Biochemist: A proline on a strand, with isoleucines nearby, marks this site on our target, a DUF3343 domain-containing protein from Clostridiaceae.

The target sequence is: MEEFYLLTFKNTHDAIGCEKLLKEKKLMLQIMPTPTSMTKSCGISIKVSKESIEEIKALINRNELSVKVIYLYIERQFTVINIDK

The starting minibinder is: GLSARERAEEDARVYDRLVRIWARIIRREARRGGDPEVLRSWIRNWRRRRRKRNAALAFLRRNYGDFEFEPEEEGEEELDDEEFEAEARRLLAQ

The two are predicted to dock like this:
């Protein structure tokens, strides 16, 4: 079954900034429409691989990315991931 | 706050980026043999963003002269709006 992380954003500027930074760092990403169940989020989300998530969390903790929520997609369900320091 | 000129410039940049993003999303879904209703909805989103960008550009041209986008970053994909609109019409005709 497919497993990945989905990054959601408060606004379009944060999503575009995230796409740019992840491309600069050569991390695999795929832009996709935000699932409709994830209300109050920008309509653009970024799918990232499991291998990249720890680096992405580090970028968030250094305030280099502004991410609203990280979801884990596993067993066809999204689960919110706590961004602990 | 931002002046009317600065707001229109920012709108043009943001909507131009969204036009490129939605075109990529639509092409990817079409290659997968995607649901026609989904494609129609996303093409509507692309057309809406294009109209908003073009309105901002028209406002800038009318009131302040021409606006130039910043040079694209290396690796950014080029998009021909008219070519994509023709592609969108073909997708919707299926």
């Amino acid at each position: 079954m497919e497993e990945f992380y989905l990054l959601t954003f408060k606004n379009t500027h944060d999503a575009i900034g995230c796409e740019k930074l992840l491309k600069e760092k050569k991390l695999m990403l795929q832009i996709m429409p935000t699932p409709t169940s994830m209300t109050k989020s920008c309509g653009i989300s970024i799918k990232v691989s499991k291998e990249s998530i720890e680096e992405i969390k580090a970028l968030i903790n250094r305030n280099e990315l502004s991410v609203k929520v990280i979801y884990l997609y596993i067993e066809r369900q999204f689960t919110v991931i706590n961004i602990d320091k | 706050g931002l002046s009317a000129r600065e707001r229109a410039e920012e709108d043009a940049r943001v909507y131009d980026r969204l036009v490129r993003i939605w075109a990529r999303i639509i092409r990817r879904e079409a290659r997968r043999g995607g649901d026609p209703e989904v494609l129609r909805s996303w093409i509507r989103n692309w057309r809406r963003r294009r109209r908003k960008r073009n309105a901002a550009l028209a406002f800038l041209r009318r009131n302040y002269g021409d606006f130039e986008f910043e040079p694209e970053e290396e690796g950014e994909e080029e998009l021909d709006d008219e070519e994509f609109e023709a592609e969108a019409r073909r997708l919707l005709a299926q």

Structural biologist: The binder's first helix lies across that proline, target P33, and reaches a target helix carrying T12, H13, I16 and E19. All structures and binding effects here come from computation, not measurement. Each round makes swaps in the binder and is compared with the parent, the best design so far.

Biochemist: What comes of V14→T/I25→R, both in the first helix?

Structural biologist: Predicted binding is reduced, and the variant cannot be placed reliably. Binder V14 only grazes the target, while I25 rests on target I31, M32 and P33. A charge may suit that greasy patch poorly, though neither swap is isolated.

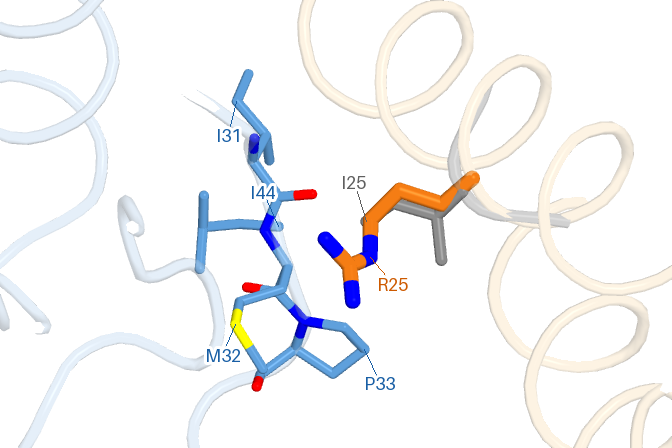
I25→R overlaid on the parent's pose near target I31, M32, P33 and I44, with the old side chain gray, the new orange and target residues blue. Only one of the repeated predictions is pictured each time, with dashes for its possible hydrogen bonds; the text counts only contacts that most of the models share.

Biochemist: And W22→M/R24→K, in the same helix?

Structural biologist: The modelled interaction gets weaker, with no dependable pose. In the parent, W22 covers target P33 and I44, and R24 forms a salt bridge with target E19. Lysine keeps the charge, so losing the broad ring is my tentative explanation.

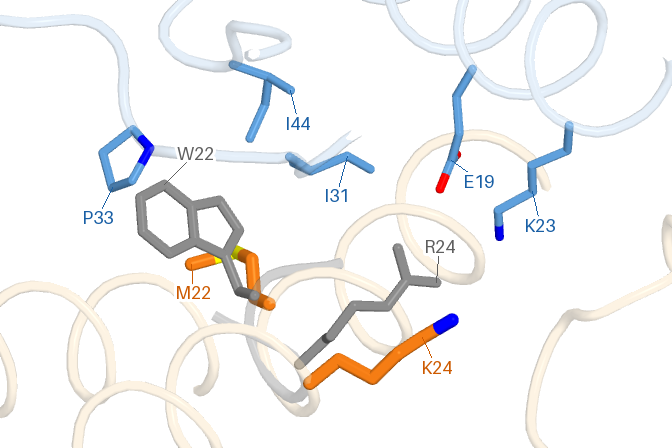
W22→M/R24→K overlaid on the parent's pose near target E19, P33 and I44.

Biochemist: How about E10→Y/W42→I?

Structural biologist: This pair reduces predicted binding and leaves the pose uncertain. The parent's E10, in the first helix, hydrogen-bonds to target H13, and its W42, in the second, leans on target P33. Either change could matter.

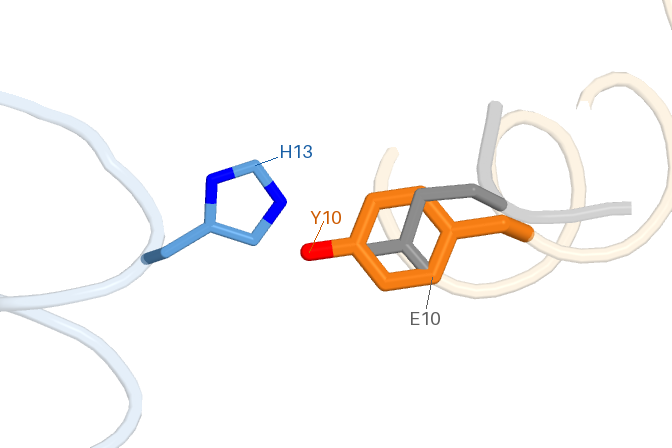
E10→Y beside target H13.

Biochemist: What does E10→Y do alone?

Structural biologist: Predicted binding is essentially unchanged, so the parent stays. Tyrosine keeps the hydrogen bond to target H13 and also lies against it. That points to W42→I as the previous round's liability, perhaps because isoleucine offers the proline no flat face.

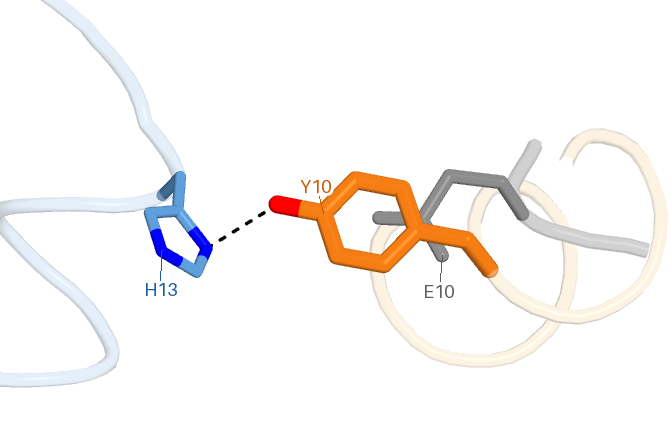
E10→Y with target H13.

Biochemist: What about N45→R/A56→V, in the second helix?

Structural biologist: The modelled interaction gets stronger, and both swaps enter the parent. Neither old residue has a steady target contact; the new arginine just brushes target G43, and the valine gains no partner. So little contact doesn't explain the gain.

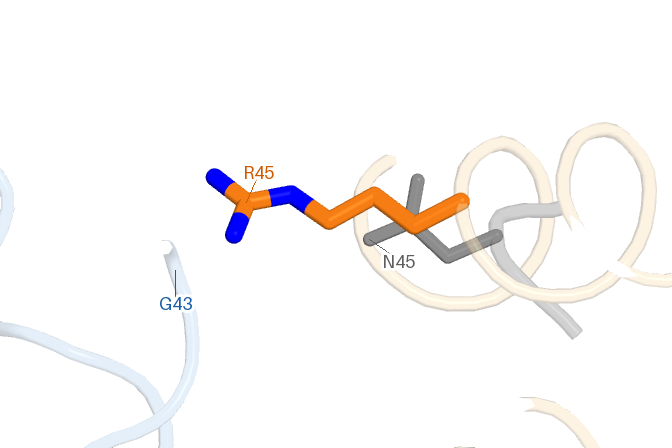
N45→R near target G43.

Biochemist: And R17→L/E76→D?

Structural biologist: Predicted binding is greatly reduced, and no reliable pose emerges. The parent's R17 lies against target I16 and pairs with target E19, while its loop residue E76 pairs with target K23. Leucine cannot form a salt bridge and aspartate has less reach, but their effects can't be separated.

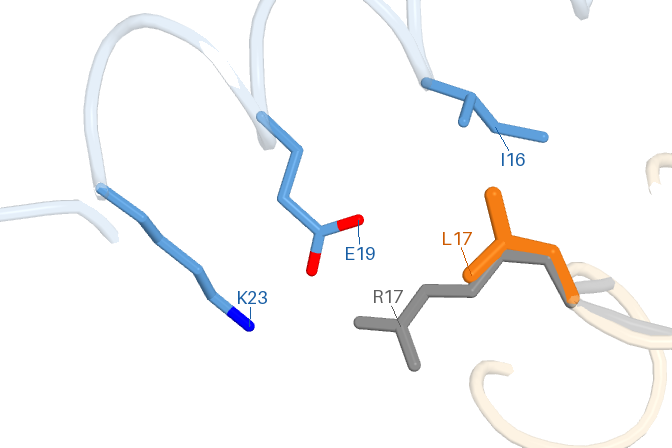
R17→L overlaid on the parent's pose near target I16, E19 and K23.

Biochemist: How does W42→Y/R45→Q fare?

Structural biologist: It weakens the modelled interaction. Tyrosine still meets target P33, glutamine loses the light touch on target G43, and binder I25 picks up target M32. The smaller ring may cover the proline less well.

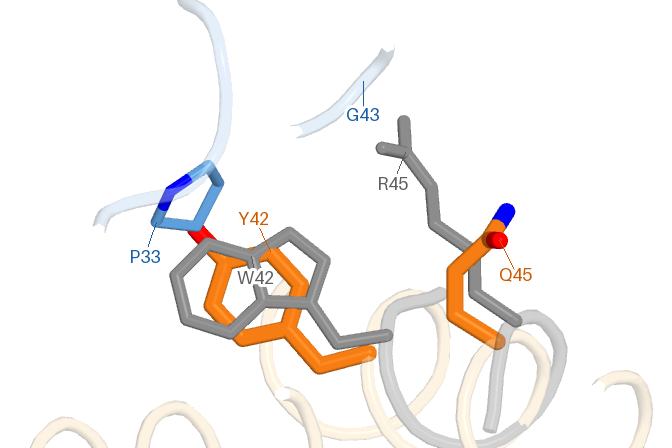
W42→Y/R45→Q beside target P33 and G43.

Biochemist: What happens with I21→P/E74→K?

Structural biologist: The modelled interaction gets much weaker, and the pose is unresolved. Binder I21 nestles against target I31 and I44, whereas binder E74, in a loop, has no steady partner. Proline lacks a backbone amide hydrogen and probably disrupts the first helix.

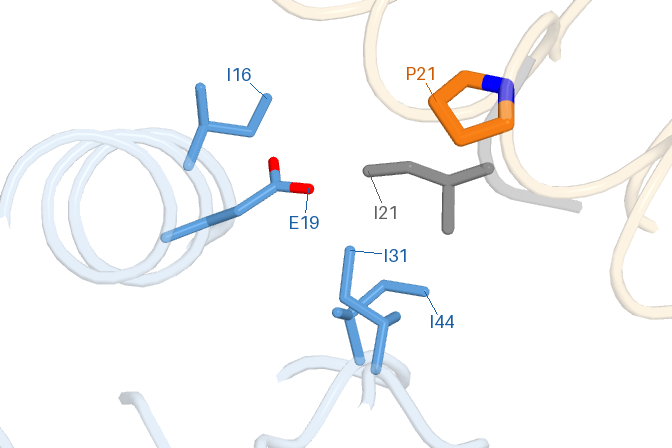
I21→P overlaid on the parent's pose near target I16, E19, I31 and I44.

Biochemist: And R17→A/R45→L?

Structural biologist: Predicted binding holds about level, and the parent is kept. Alanine still touches target I16, losing both the bridge to target E19 and the like-charge encounter with target K23, which may offset each other. Leucine gives up target G43. Neither arginine looks essential.

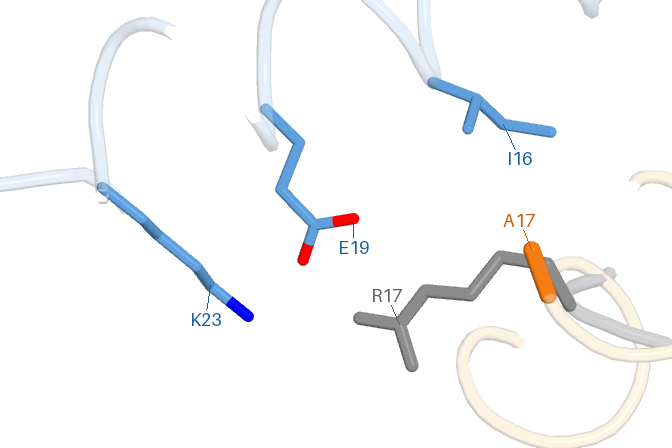
R17→A beside target I16, E19 and K23.

Biochemist: What about R17→L/I25→A?

Structural biologist: Predicted binding falls sharply, with no trustworthy placement. Shrinking binder I25 probably uncovers target P33. Binder R17's salt bridge has just seemed dispensable, but leucine there accompanies another large loss and may carry its own cost.

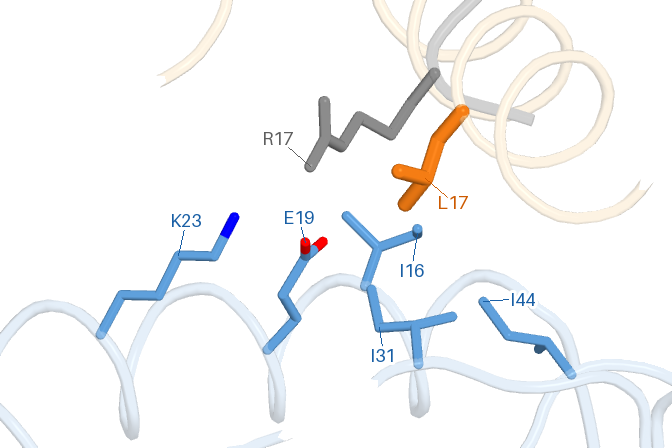
R17→L with target I16, E19, K23, I31 and I44.

Biochemist: And L18→F/I25→V, in the first helix?

Structural biologist: The modelled interaction is far weaker. Phenylalanine keeps leucine's contact with target T12 and adds target I44, while valine still meets target P33. However, binder R24 loses target E19 and binder R28 loses target Q30. Redistributing bulk may shift how the helix sits.

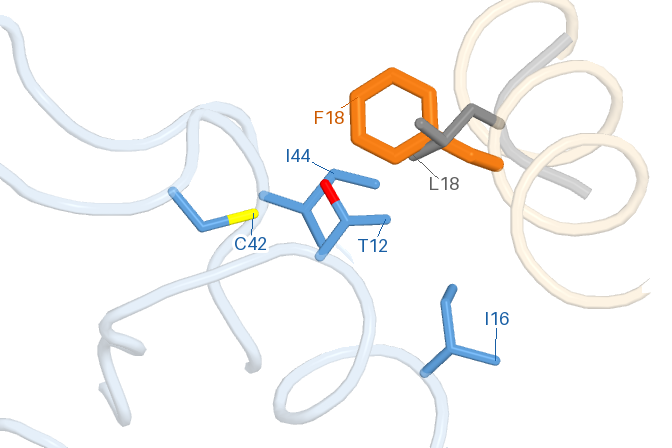
L18→F among target T12, I16, C42 and I44.

Biochemist: What does L18→P/E76→K do?

Structural biologist: It greatly reduces predicted binding and leaves the pose in doubt. Proline replaces the leucine on target T12 and may kink the helix. Lysine reverses a charge that pairs with target K23. Both are plausible causes.

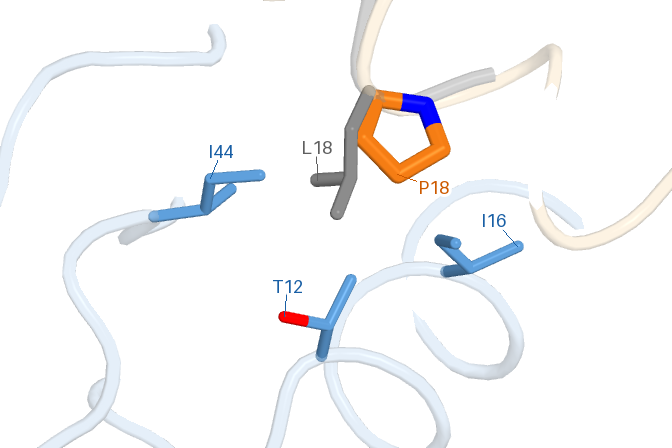
L18→P near target T12, I16 and I44.

Biochemist: How about R28→E/W42→A?

Structural biologist: The modelled interaction weakens greatly, without a credible pose. The parent's R28 lies along target Q30 and hydrogen-bonds to the backbone of target I31. Alanine strips the ring from target P33, which fits the other losses involving binder W42, though the charge reversal may contribute.

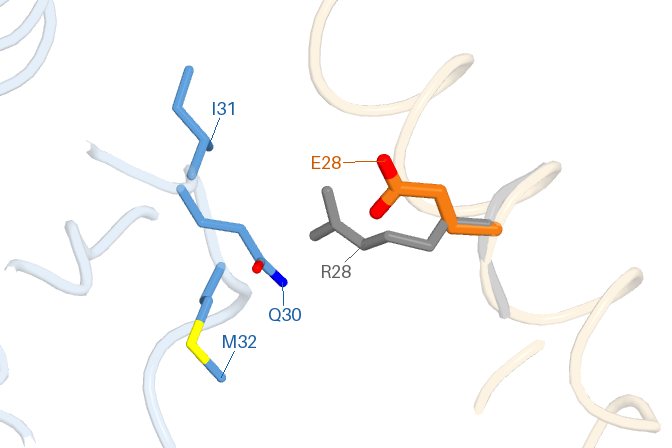
R28→E overlaid on the parent's pose near target Q30, I31 and M32.

Biochemist: And I25→R/E74→R?

Structural biologist: Predicted binding is much reduced, and the new contacts are uncertain. Binder E74 has no lasting target contact to lose, so I again suspect arginine replacing the isoleucine on target P33, where burying a charge would be costly.

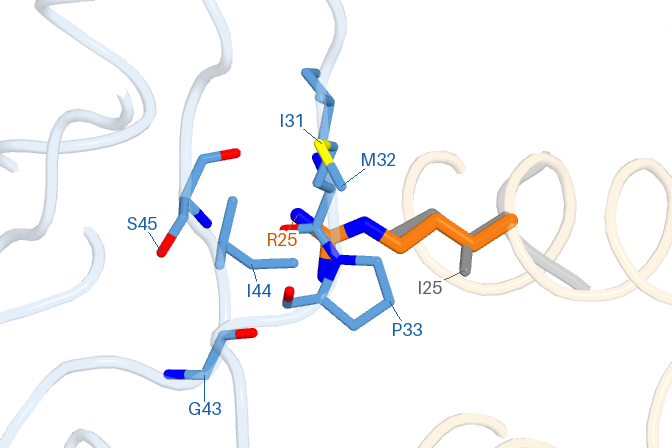
I25→R overlaid on the parent's pose near target I31, M32, P33 and I44.

Biochemist: What comes of V14→N?

Structural biologist: There is no real change in predicted binding, and the swap isn't kept. Asparagine touches target I16 just as the parent's valine does, so this position seems to tolerate a small polar group.

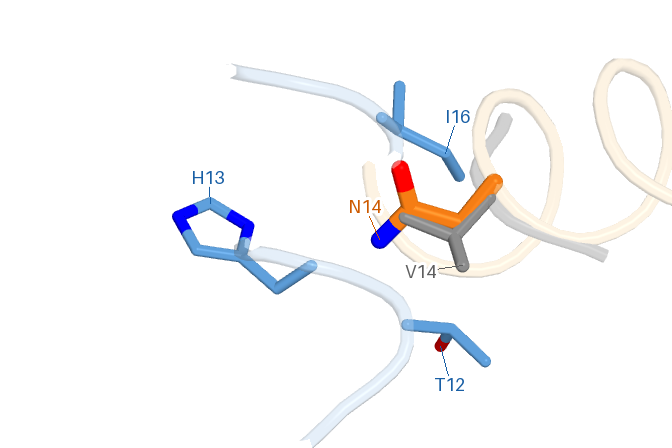
V14→N beside target T12, H13 and I16.

Biochemist: And R49→N, in the second helix?

Structural biologist: Predicted binding is improved, making this the parent. Neither side chain steadily touches the target, so the effect is presumably indirect. Binder W22 gains target G43, while binder R24 loses target E19 and binder R28 lets go of target Q30 and I31. These shifts offer no clear explanation.

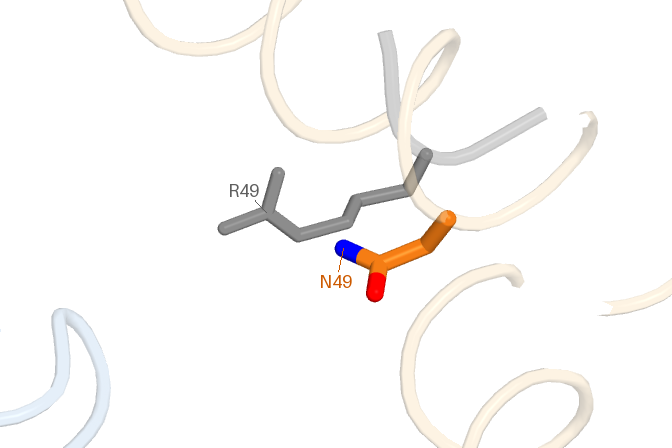
R49→N, with no target residue close enough to draw.

Biochemist: What happens with I21→H/I25→F?

Structural biologist: The modelled interaction gets much stronger, and both swaps are carried forward. Histidine keeps target I31 and trades target I44 for a hydrogen bond to target E19. Phenylalanine spreads over target I31, M32, P33 and I44, where the parent's isoleucine meets only the proline. One plausibly suits the polar rim and the other fills the hydrophobic patch, but neither can be credited alone.

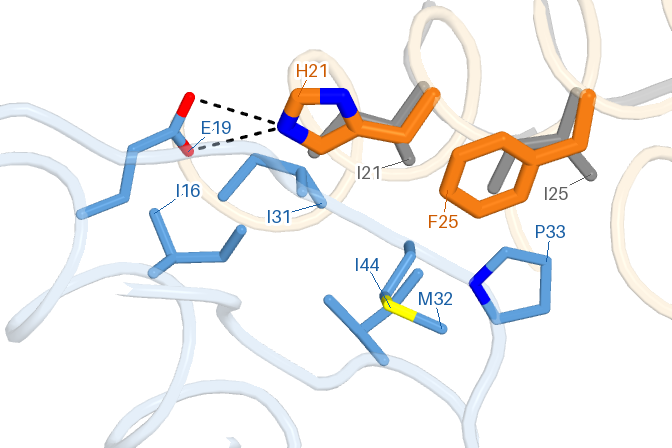
I21→H/I25→F among target I16, E19, I31, M32, P33 and I44.

Biochemist: How does E10→Y/E68→V fare?

Structural biologist: Predicted binding is reduced, so the parent stands. Binder E10 now has no steady partner, and tyrosine adds contact with target H13; the binder's loop position 68 has none either way. The contacts don't explain the loss. E10→Y is neutral on an earlier parent, which casts suspicion on E68→V without settling it.

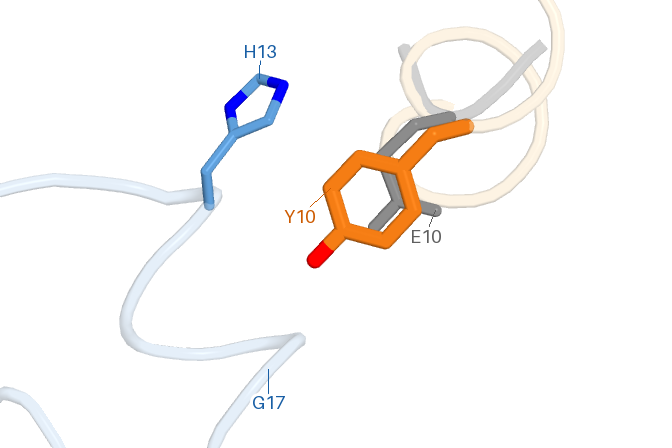
E10→Y near target H13 and G17.

Biochemist: Which design is best overall?

Structural biologist: The one carrying I21→H/I25→F/N45→R/R49→N/A56→V. Its predicted binding is greatly improved over the start, and its interface is modelled with confidence.

Its sequence is: GLSARERAEEDARVYDRLVRHWARFIRREARRGGDPEVLRSWIRRWRRNRRKRNAVLAFLRRNYGDFEFEPEEEGEEELDDEEFEAEARRLLAQ

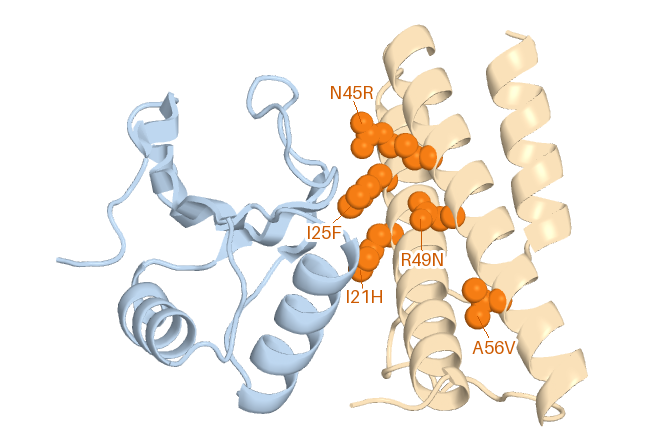
The whole final complex, with the target pale blue, the binder pale orange and side chains that differ from the start as orange spheres.

Biochemist: So what does this target want from a binder?

Structural biologist: The predictions favor large aromatic side chains around target P33: binder W22, F25 and W42, with the first two also reaching target I44. Alongside F25, they favor histidine at binder position 21, which touches target I31 while hydrogen-bonding to target E19. Binder L18 supplies an aliphatic contact with target T12, I16 and I44.

At the edges, binder D11 and Y15 meet target H13, and binder E73 pairs with target K23. The salt bridges to target E19 appear negotiable, and binder position 14 accepts asparagine. Though mostly from paired swaps, the predictions argue against proline in the first helix, leucine at binder position 17, arginine or a smaller side chain at binder position 25, and shrinking either interface tryptophan.